A binder for this site on a DUF6881 domain-containing protein from Clostridium has to satisfy two kinds of chemistry at once. Aromatic and aliphatic side chains offer surface to bury, but they lie among acidic residues and exposed loop backbone, which need water or a polar partner.

Target sequence: MEYVKYIWIHNFEDEPILIYSELDKERNETRKVEFYKNGKTGCATDRMKHHTFLGLEPMPSIEQINEFEEFFAIPISNEEFEIVWKENAQKIIEKVHQE

Starting minibinder, 94 residues: SRMFSKEEVGEIVDRLRPYAPPLVKTHIPQVKMKKPLMGILYLIAMIVYANLGGDDLERAYRAFLEILRDAGVDAEVSREEFERIFEKVKRRMQ

Backbone model:
């Protein structure tokens, strides 16, 4: 597995600004977490969708993503991804119970 | 396979945004970073599924072609190619 985070620079309120992706060896997303300016989050697996869903095509390389001025991508560790996943999956579950 | 410049993809995406509900908008970053026509076709198919559902393929195909034309994308997409794209979209979004 490869783990990537990227920032997307834009001014839209309903589009994500920070994305964490778990990628298989073909670079297909297997898990993702997304963050919005207002603190909204989304997460997804192949069996679960909350405010987002997994991409349909392989993710470009980090070098290719970083050719775009509006994106900034770096590799991250499994440990960093798992912390973000657990914290935000729990947070999303708690918000769903309040509704 | 057809490729678009960064500027062309940006313009197409901006024309599509009014059609896209928030769930579909989450996929805009991956379309913009890839530039090939296929990413745009998936995005339009996602818009169609989100707005019309998947039960009426003829209606979905007509809407897909209309949105493709309105976005300014000069591409011919057969019914068979649409159905392959739309099936993948349905599996991911349902």
């Amino acid at each position: 597995m490869e783990y990537v985070k990227y920032i997307w620079i834009h001014n839209f309120e309903d589009e994500p600004i920070l994305i964490y992706s778990e990628l298989d060896k073909e670079r297909n997303e297997t898990r993702k977490v997304e963050f919005y300016k207002n603190g909204k989050t989304g997460c997804a697996t192949d069996r679960m969708k909350h405010h987002t869903f997994l991409g349909l095509e392989p993710m470009p390389s980090i070098e290719q993503i970083n050719e775009f001025e509006e994106f900034f991508a770096i590799p991250i560790s499994n440990e960093e991804f798992e912390i973000v996943w657990k914290e935000n999956a729990q947070k999303i579950i708690e918000k769903v119970h309040q509704e | 396979s057809r490729m678009f410049s960064k500027e062309e993809v940006g313009e197409i995406v901006d024309r599509l945004r009014p059609y896209a509900p928030p769930l579909v908008k989450t996929h805009i970053p991956q379309v913009k970073m890839k530039k090939p026509l296929m990413g745009i076709l998936y995005l339009i198919a996602m818009i169609v599924y989100a707005n019309l559902g998947g039960d009426d393929l003829e209606r979905a195909y007509r809407a897909f072609l209309e949105i493709l034309r309105d976005a300014g994308v000069d591409a011919e997409v057969s019914r068979e190619e649409f159905e392959r794209i739309f099936e993948k979209v349905k599996r991911r979004m349902q």

All structures here are generated by a model, and effects on binding are predicted from those interfaces, not measured. Each step substitutes residues in the best binder so far, called the parent, and is compared with it.

## Step 1: Tyr42His

Tyr42His, in helix 3, is predicted to weaken binding greatly. Like tyrosine, histidine lies against target Leu56 and Glu57, and it adds a hydrogen bond to the glutamate, while binder Thr26 loses contact with target Glu34. These small changes do not explain so large a penalty. The parent is kept.

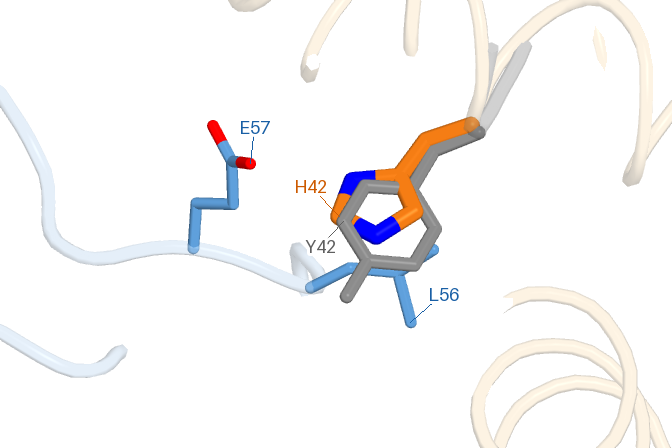
Tyr42His beside target Leu56 and Glu57, with the old side chain in gray, the new one in orange and target residues in blue. Throughout, dashed lines are the polar contacts of just the one model drawn; the discussion ignores those that don't recur across predictions.

## Step 2: Met38Ile and Val89Glu

Together, Met38Ile in helix 3 and Val89Glu in helix 5 are predicted to weaken binding sharply. The original residues only graze target Glu57 and Leu56, respectively, and the variant cannot be placed reliably on the target. A β-branched residue within a helix or a new carboxylate near a hydrophobic patch could be responsible. Neither is retained.

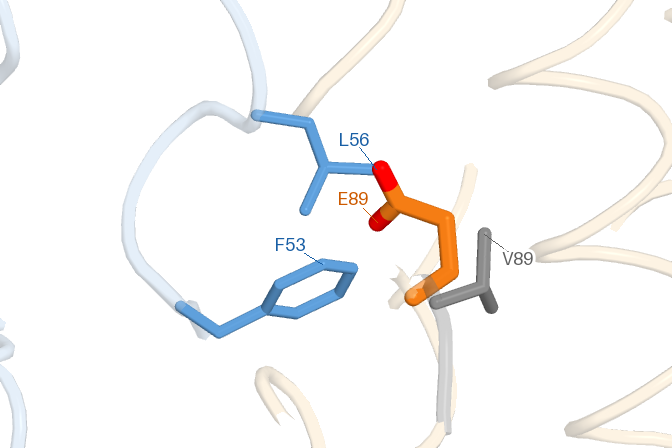
Val89Glu, laid onto the parent's pose, with target Phe53 and Leu56.

## Step 3: Lys6Arg and Arg92Gln

Combining Lys6Arg in helix 1 with Arg92Gln in helix 5 is predicted to weaken binding, so the parent stands. Arg6 preserves the contacts with target Phe68 and the Glu67 backbone, adding packing and a salt bridge to Glu67. Gln92 still rests on target Phe53, Leu54 and Leu56 and hydrogen-bonds to the backbone of Leu54 and Gly55. The contacts offer no clear cause, although removing a positive charge may be costly against an acidic target.

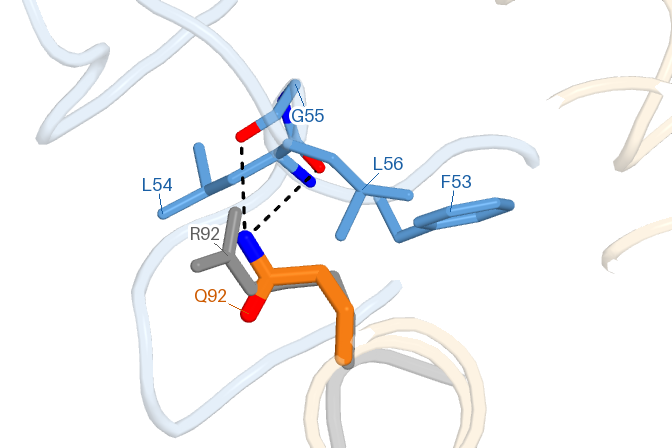
Arg92Gln with target Phe53, Leu54, Gly55 and Leu56.

## Step 4: Lys32Ser and Gln94Asn

Lys32Ser in helix 2 and Gln94Asn at the C terminus are predicted to weaken binding severely, and both are dropped. In the parent, Lys32 forms a salt bridge with target Glu70 and leans on Phe71, while residue 94 makes a backbone hydrogen bond to target Lys49. The variant has no dependable bound model. Serine lacks both the reach and the charge of lysine, a plausible cause that this pair does not isolate.

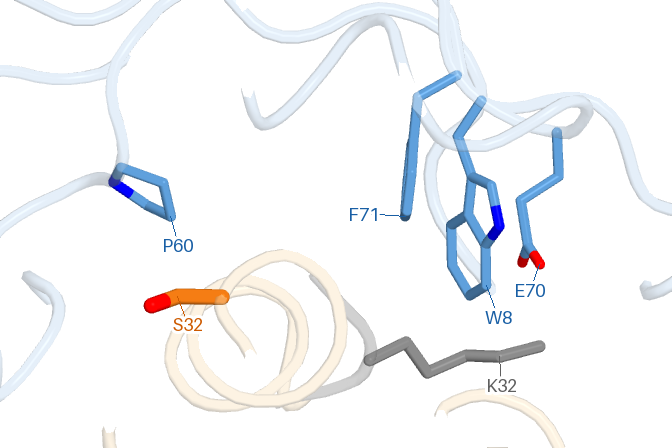
Lys32Ser, superimposed on the parent's pose, with target Trp8, Pro60, Glu70 and Phe71.

## Step 5: Leu23Arg and Lys88Gly

Predicted binding is essentially unchanged by Leu23Arg in helix 2 with Lys88Gly in helix 5. Leu23 sits against target His51, Thr52 and Phe53, which arginine only brushes. Glycine gives up the lysine's packing on target Leu56 and its hydrogen bond to that backbone. Binder Lys6 and Gln30 also lose hydrogen bonds, while Thr26 gains contact with target Pro16. The lost interactions appear dispensable or compensated, but with no net gain the parent remains.

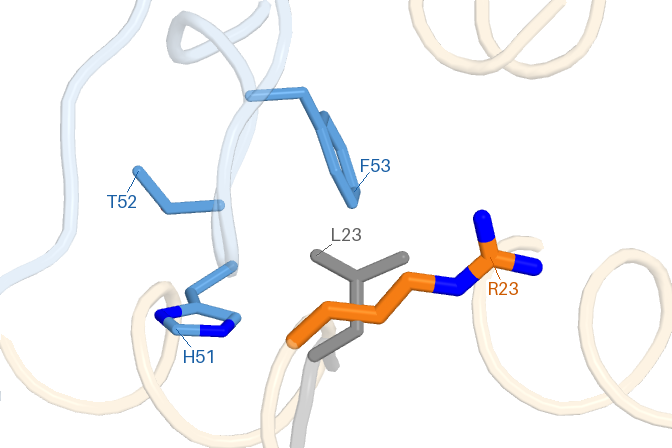
Leu23Arg with target His51, Thr52 and Phe53.

## Step 6: Tyr42Trp and Gln94Arg

The pair Tyr42Trp and Gln94Arg is predicted to weaken binding substantially and is set aside. No convincing bound arrangement emerges. The larger indole may not fit where tyrosine meets target Leu56 and Glu57, although the terminal substitution near target Lys49 could also contribute.

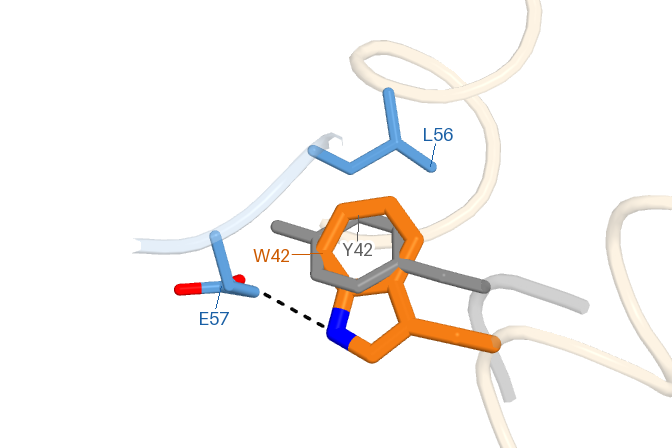
Tyr42Trp with target Leu56 and Glu57.

## Step 7: Met38Leu and Tyr42Gln

Met38Leu and Tyr42Gln, both in helix 3, are predicted to strengthen binding, and this variant becomes the parent. Leu38 packs against target Glu57, which methionine scarcely reaches. Gln42 keeps the contacts with target Leu56 and Glu57 and hydrogen-bonds to the latter, whose salt bridge passes from binder Lys34 to Lys88. Closer packing around the glutamate may underlie the gain. The hydrogen bond alone is a doubtful explanation, since His42 also forms one in step 1.

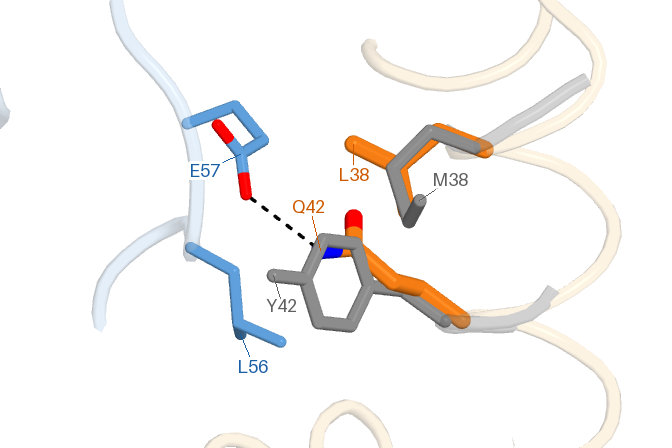
Tyr42Gln and Met38Leu with target Leu56 and Glu57.

## Step 8: His27Gln and Gln42Tyr

His27Gln in helix 2, accompanied by the reversion Gln42Tyr, is predicted to strengthen binding further. Gln27 reproduces the histidine's packing on target Phe53 and its hydrogen bond to that backbone. The restored tyrosine likewise matches the contacts of Gln42, including the hydrogen bond to target Glu57. Binder Thr26 and Lys34 lose some interactions, so the contacts do not account for the improvement. Both substitutions are carried forward, leaving Gln27 and Leu38 as the parent's only differences from the start.

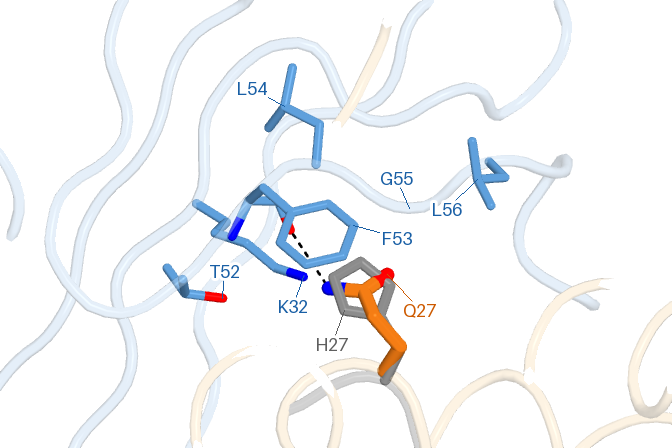
His27Gln with target Lys32 and the loop from Thr52 to Leu56.

## Step 9: Lys32Ile

On its own, Lys32Ile is predicted to weaken binding drastically, and lysine stays. The variant has no reliable position on the target. Isoleucine could offer hydrocarbon to target Phe71 but cannot pair with Glu70. Taken with the serine variant of step 4, this suggests that the position needs a long, flexible chain ending in a positive charge.

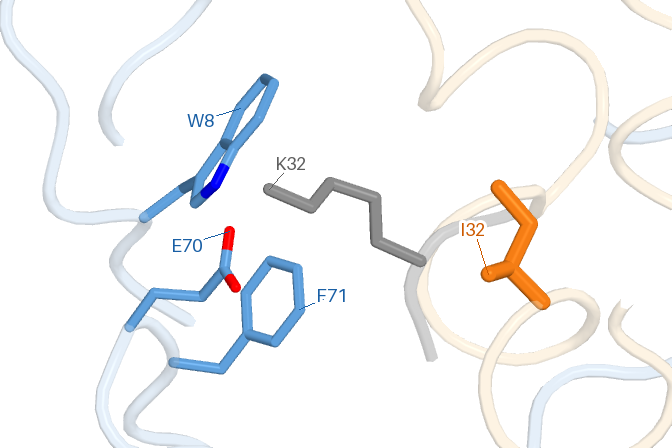
Lys32Ile, laid onto the parent's pose, with target Trp8, Glu70 and Phe71.

## Step 10: Pro29Lys and Arg92Phe

Introducing Pro29Lys in helix 2 along with Arg92Phe is predicted to weaken binding greatly. In the parent, which is kept, Pro29 nestles among target Tyr6, Trp8 and Phe71, aromatic surroundings that should suit a compact nonpolar ring better than a charged chain. A phenylalanine side chain at 92 cannot hydrogen-bond to the target backbone as arginine can. Either change might be responsible, and the variant yields no trustworthy complex to inspect.

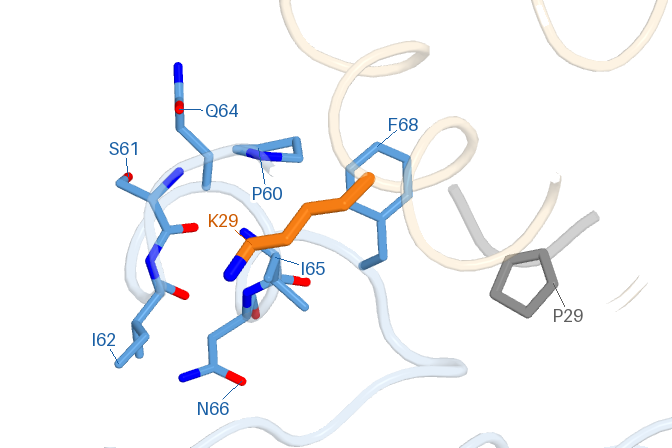
Pro29Lys, superimposed on the parent's pose, with target residues including Pro60, Ile62, Ile65 and Phe68.

## Step 11: Lys88Arg

Lys88Arg is predicted to leave binding about the same and is not adopted. Arginine maintains the packing on target Leu56, the hydrogen bond to its backbone and the salt bridge with Glu57, while binder Lys34 regains contact with that glutamate. The two long cations seem interchangeable here.

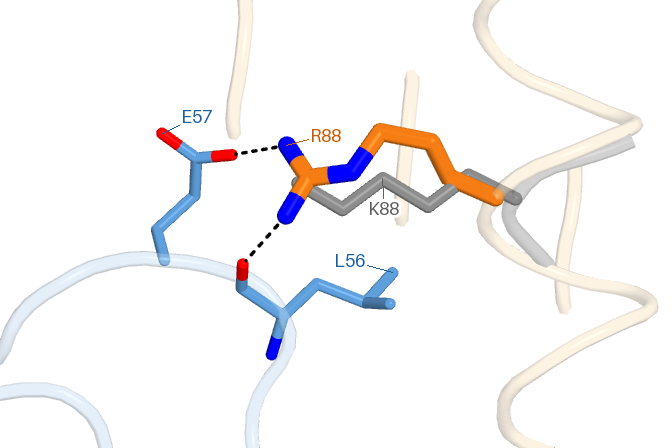
Lys88Arg with target Leu56 and Glu57.

## Step 12: Ile28Val

The helix 2 substitution Ile28Val is predicted to weaken binding sharply, so isoleucine is retained. Both residues touch target Trp8, and no lost contact explains the size of the effect. Valine is one carbon smaller and may cover the indole less completely, which would make snugness of fit important at this position.

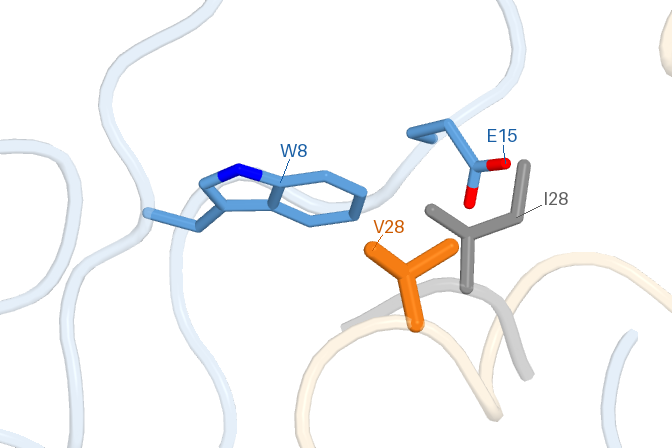
Ile28Val with target Trp8 and Glu15.

## Step 13: Pro36Asp

Pro36Asp, in the loop between helices 2 and 3, is predicted to strengthen binding and enters the parent. Proline has no consistent target contact, and aspartate lands near target Glu57, where like charges should repel. The benefit may be indirect: binder Lys34 and Leu38 gain packing on target Glu57, as does binder Lys35 on target Phe68. Replacing proline perhaps lets the loop settle closer, outweighing the loss of the Tyr42 hydrogen bond and Lys88 salt bridge from the binder to Glu57.

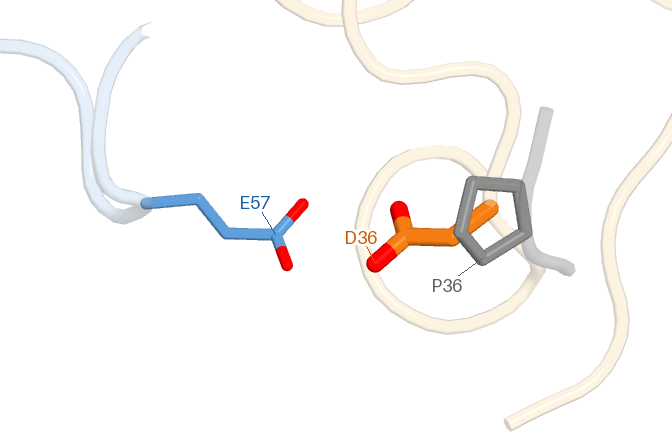
Pro36Asp with target Glu57.

## Step 14: Met33Gln and Lys34Ser

Met33Gln and Lys34Ser, at the end of helix 2, make little difference to predicted binding. Gln33 retains the methionine's contacts with target Pro60, Ile65 and Phe71 but loses Tyr6. Ser34 forfeits a hydrogen bond to the target Pro58 backbone and hardly reaches Glu57 or Pro60. New interactions of binder Lys6 and Lys35 with target Glu67 may compensate. The parent is unchanged.

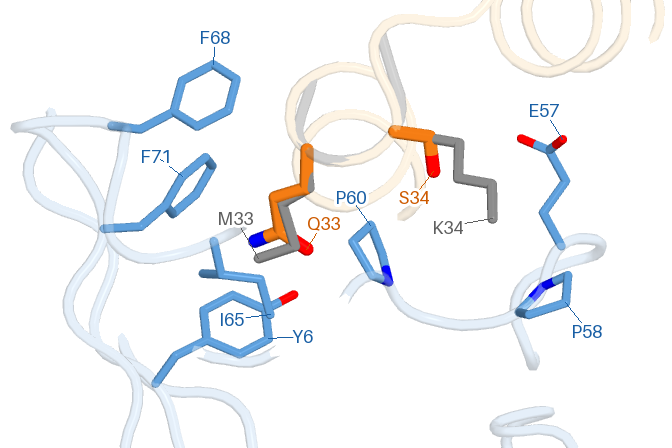
Met33Gln and Lys34Ser with target residues including Tyr6, Glu57, Pro58, Pro60, Ile65 and Phe71.

## Step 15: Arg17Tyr

In helix 1, Arg17Tyr is predicted to weaken binding and is discarded. Tyrosine still lies against target Phe12 and Glu15, but a neutral hydrogen bond replaces the salt bridge to Glu15. Binder Lys25 also loses its packing on target Asp14. This acidic loop appears to prefer a cationic partner.

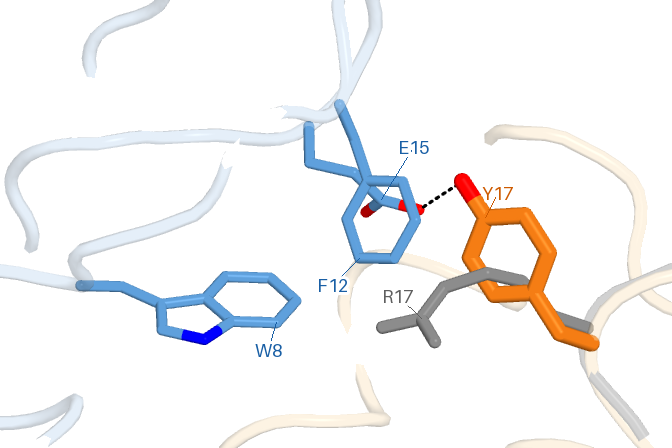
Arg17Tyr with target Trp8, Phe12 and Glu15.

## Step 16: Lys6Arg and Arg17Asn

Lys6Arg paired with Arg17Asn is predicted to weaken binding, and neither is kept. Arg6 meets target Glu67 and Phe68 as lysine does. Asn17 hydrogen-bonds to target Glu15 but loses the arginine's packing and salt bridge, and binder Lys25 loses its salt bridge with target Asp14. This fits a need for charge at position 17, although Lys6Arg, never tested alone, may share the cost.

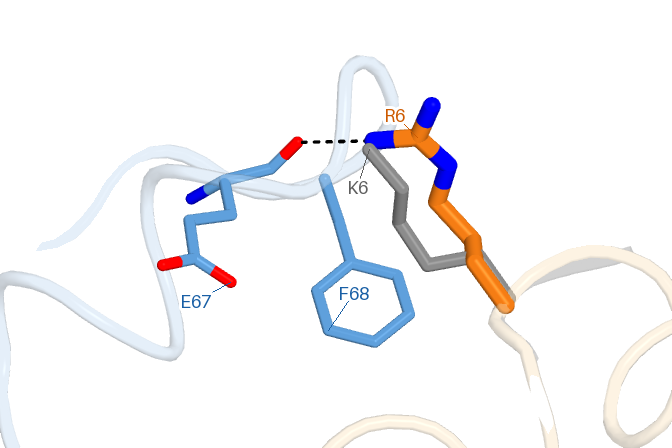
Lys6Arg with target Glu67 and Phe68.

## Step 17: Thr26Arg

Thr26Arg, in helix 2, is predicted to be roughly neutral for binding. Arginine trades the threonine's hydrogen bond to target Thr52 for bonds to target Tyr36 and the backbone of Asp14 and His51. Meanwhile, binder Leu23, Lys25 and Pro29 each lose a packing contact. Accommodating the larger residue may cancel the value of its new interactions, and threonine stays.

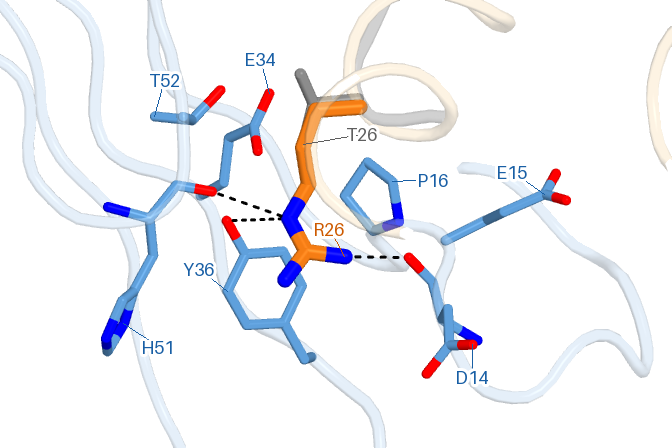
Thr26Arg with target residues including Asp14, Tyr36, His51 and Thr52.

## Step 18: Arg92His and Met93Phe

The adjacent helix 5 substitutions Arg92His and Met93Phe are predicted to weaken binding and are not carried forward. His92 keeps the packing on target Phe53, Leu54 and Leu56 and gains a backbone hydrogen bond to Lys49, but loses the bond to Gly55. Phe93 contacts target Phe53, as methionine does. Binder Lys34 and Gly39 also lose hydrogen bonds to the target. Histidine may be too short to span the loop backbone, though the two substitutions cannot be separated.

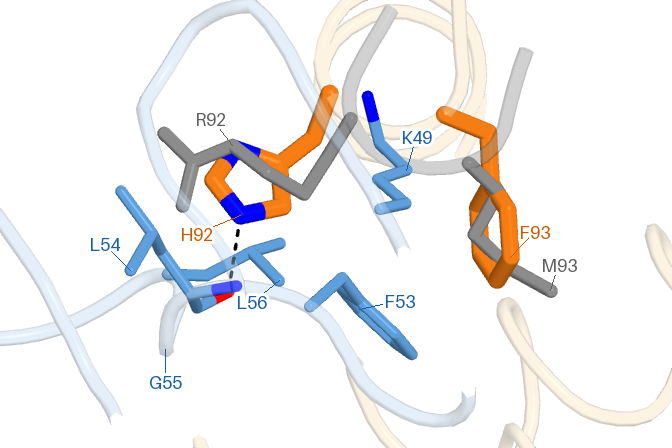
Arg92His and Met93Phe with target Lys49 and the loop from Phe53 to Leu56.

## Final design and target preferences

The best design is the product of step 13: SRMFSKEEVGEIVDRLRPYAPPLVKTQIPQVKMKKDLLGILYLIAMIVYANLGGDDLERAYRAFLEILRDAGVDAEVSREEFERIFEKVKRRMQ

It carries His27Gln, Pro36Asp and Met38Leu, has a confidently modelled interface, and is predicted to bind much more strongly than the starting design.

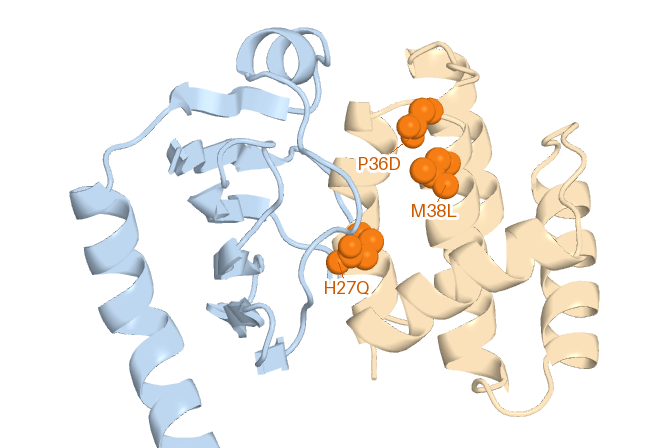
The final complex, with the target in pale blue, the binder in pale orange and side chains that differ from the start as orange spheres.

The predictions favor a binder whose helix 2 fits closely against the target's aromatic residues, with positive charges facing the nearby acids. Single substitutions give the clearest support to Ile28 on target Trp8, Lys32 at target Glu70 and Phe71, and Arg17 at target Glu15. Paired substitutions suggest, less firmly, keeping the compact Pro29 in the aromatic cluster and the long hydrogen-bond donor Arg92 along the target loop from Phe53 to Leu56.

Around target Phe53 to Glu57, the favored binder combination is a polar Gln27, Leu38 and Tyr42 for packing, and aspartate in place of proline at 36. Positions 23, 26, 33, 34 and 88 tolerate the replacements tried. The predictions argue against shortening Ile28, removing the charge at 17, 32 or probably 92, and placing histidine or possibly tryptophan at 42. They also show that an added hydrogen bond or salt bridge need not improve a design, so each is best judged together with what changes around it.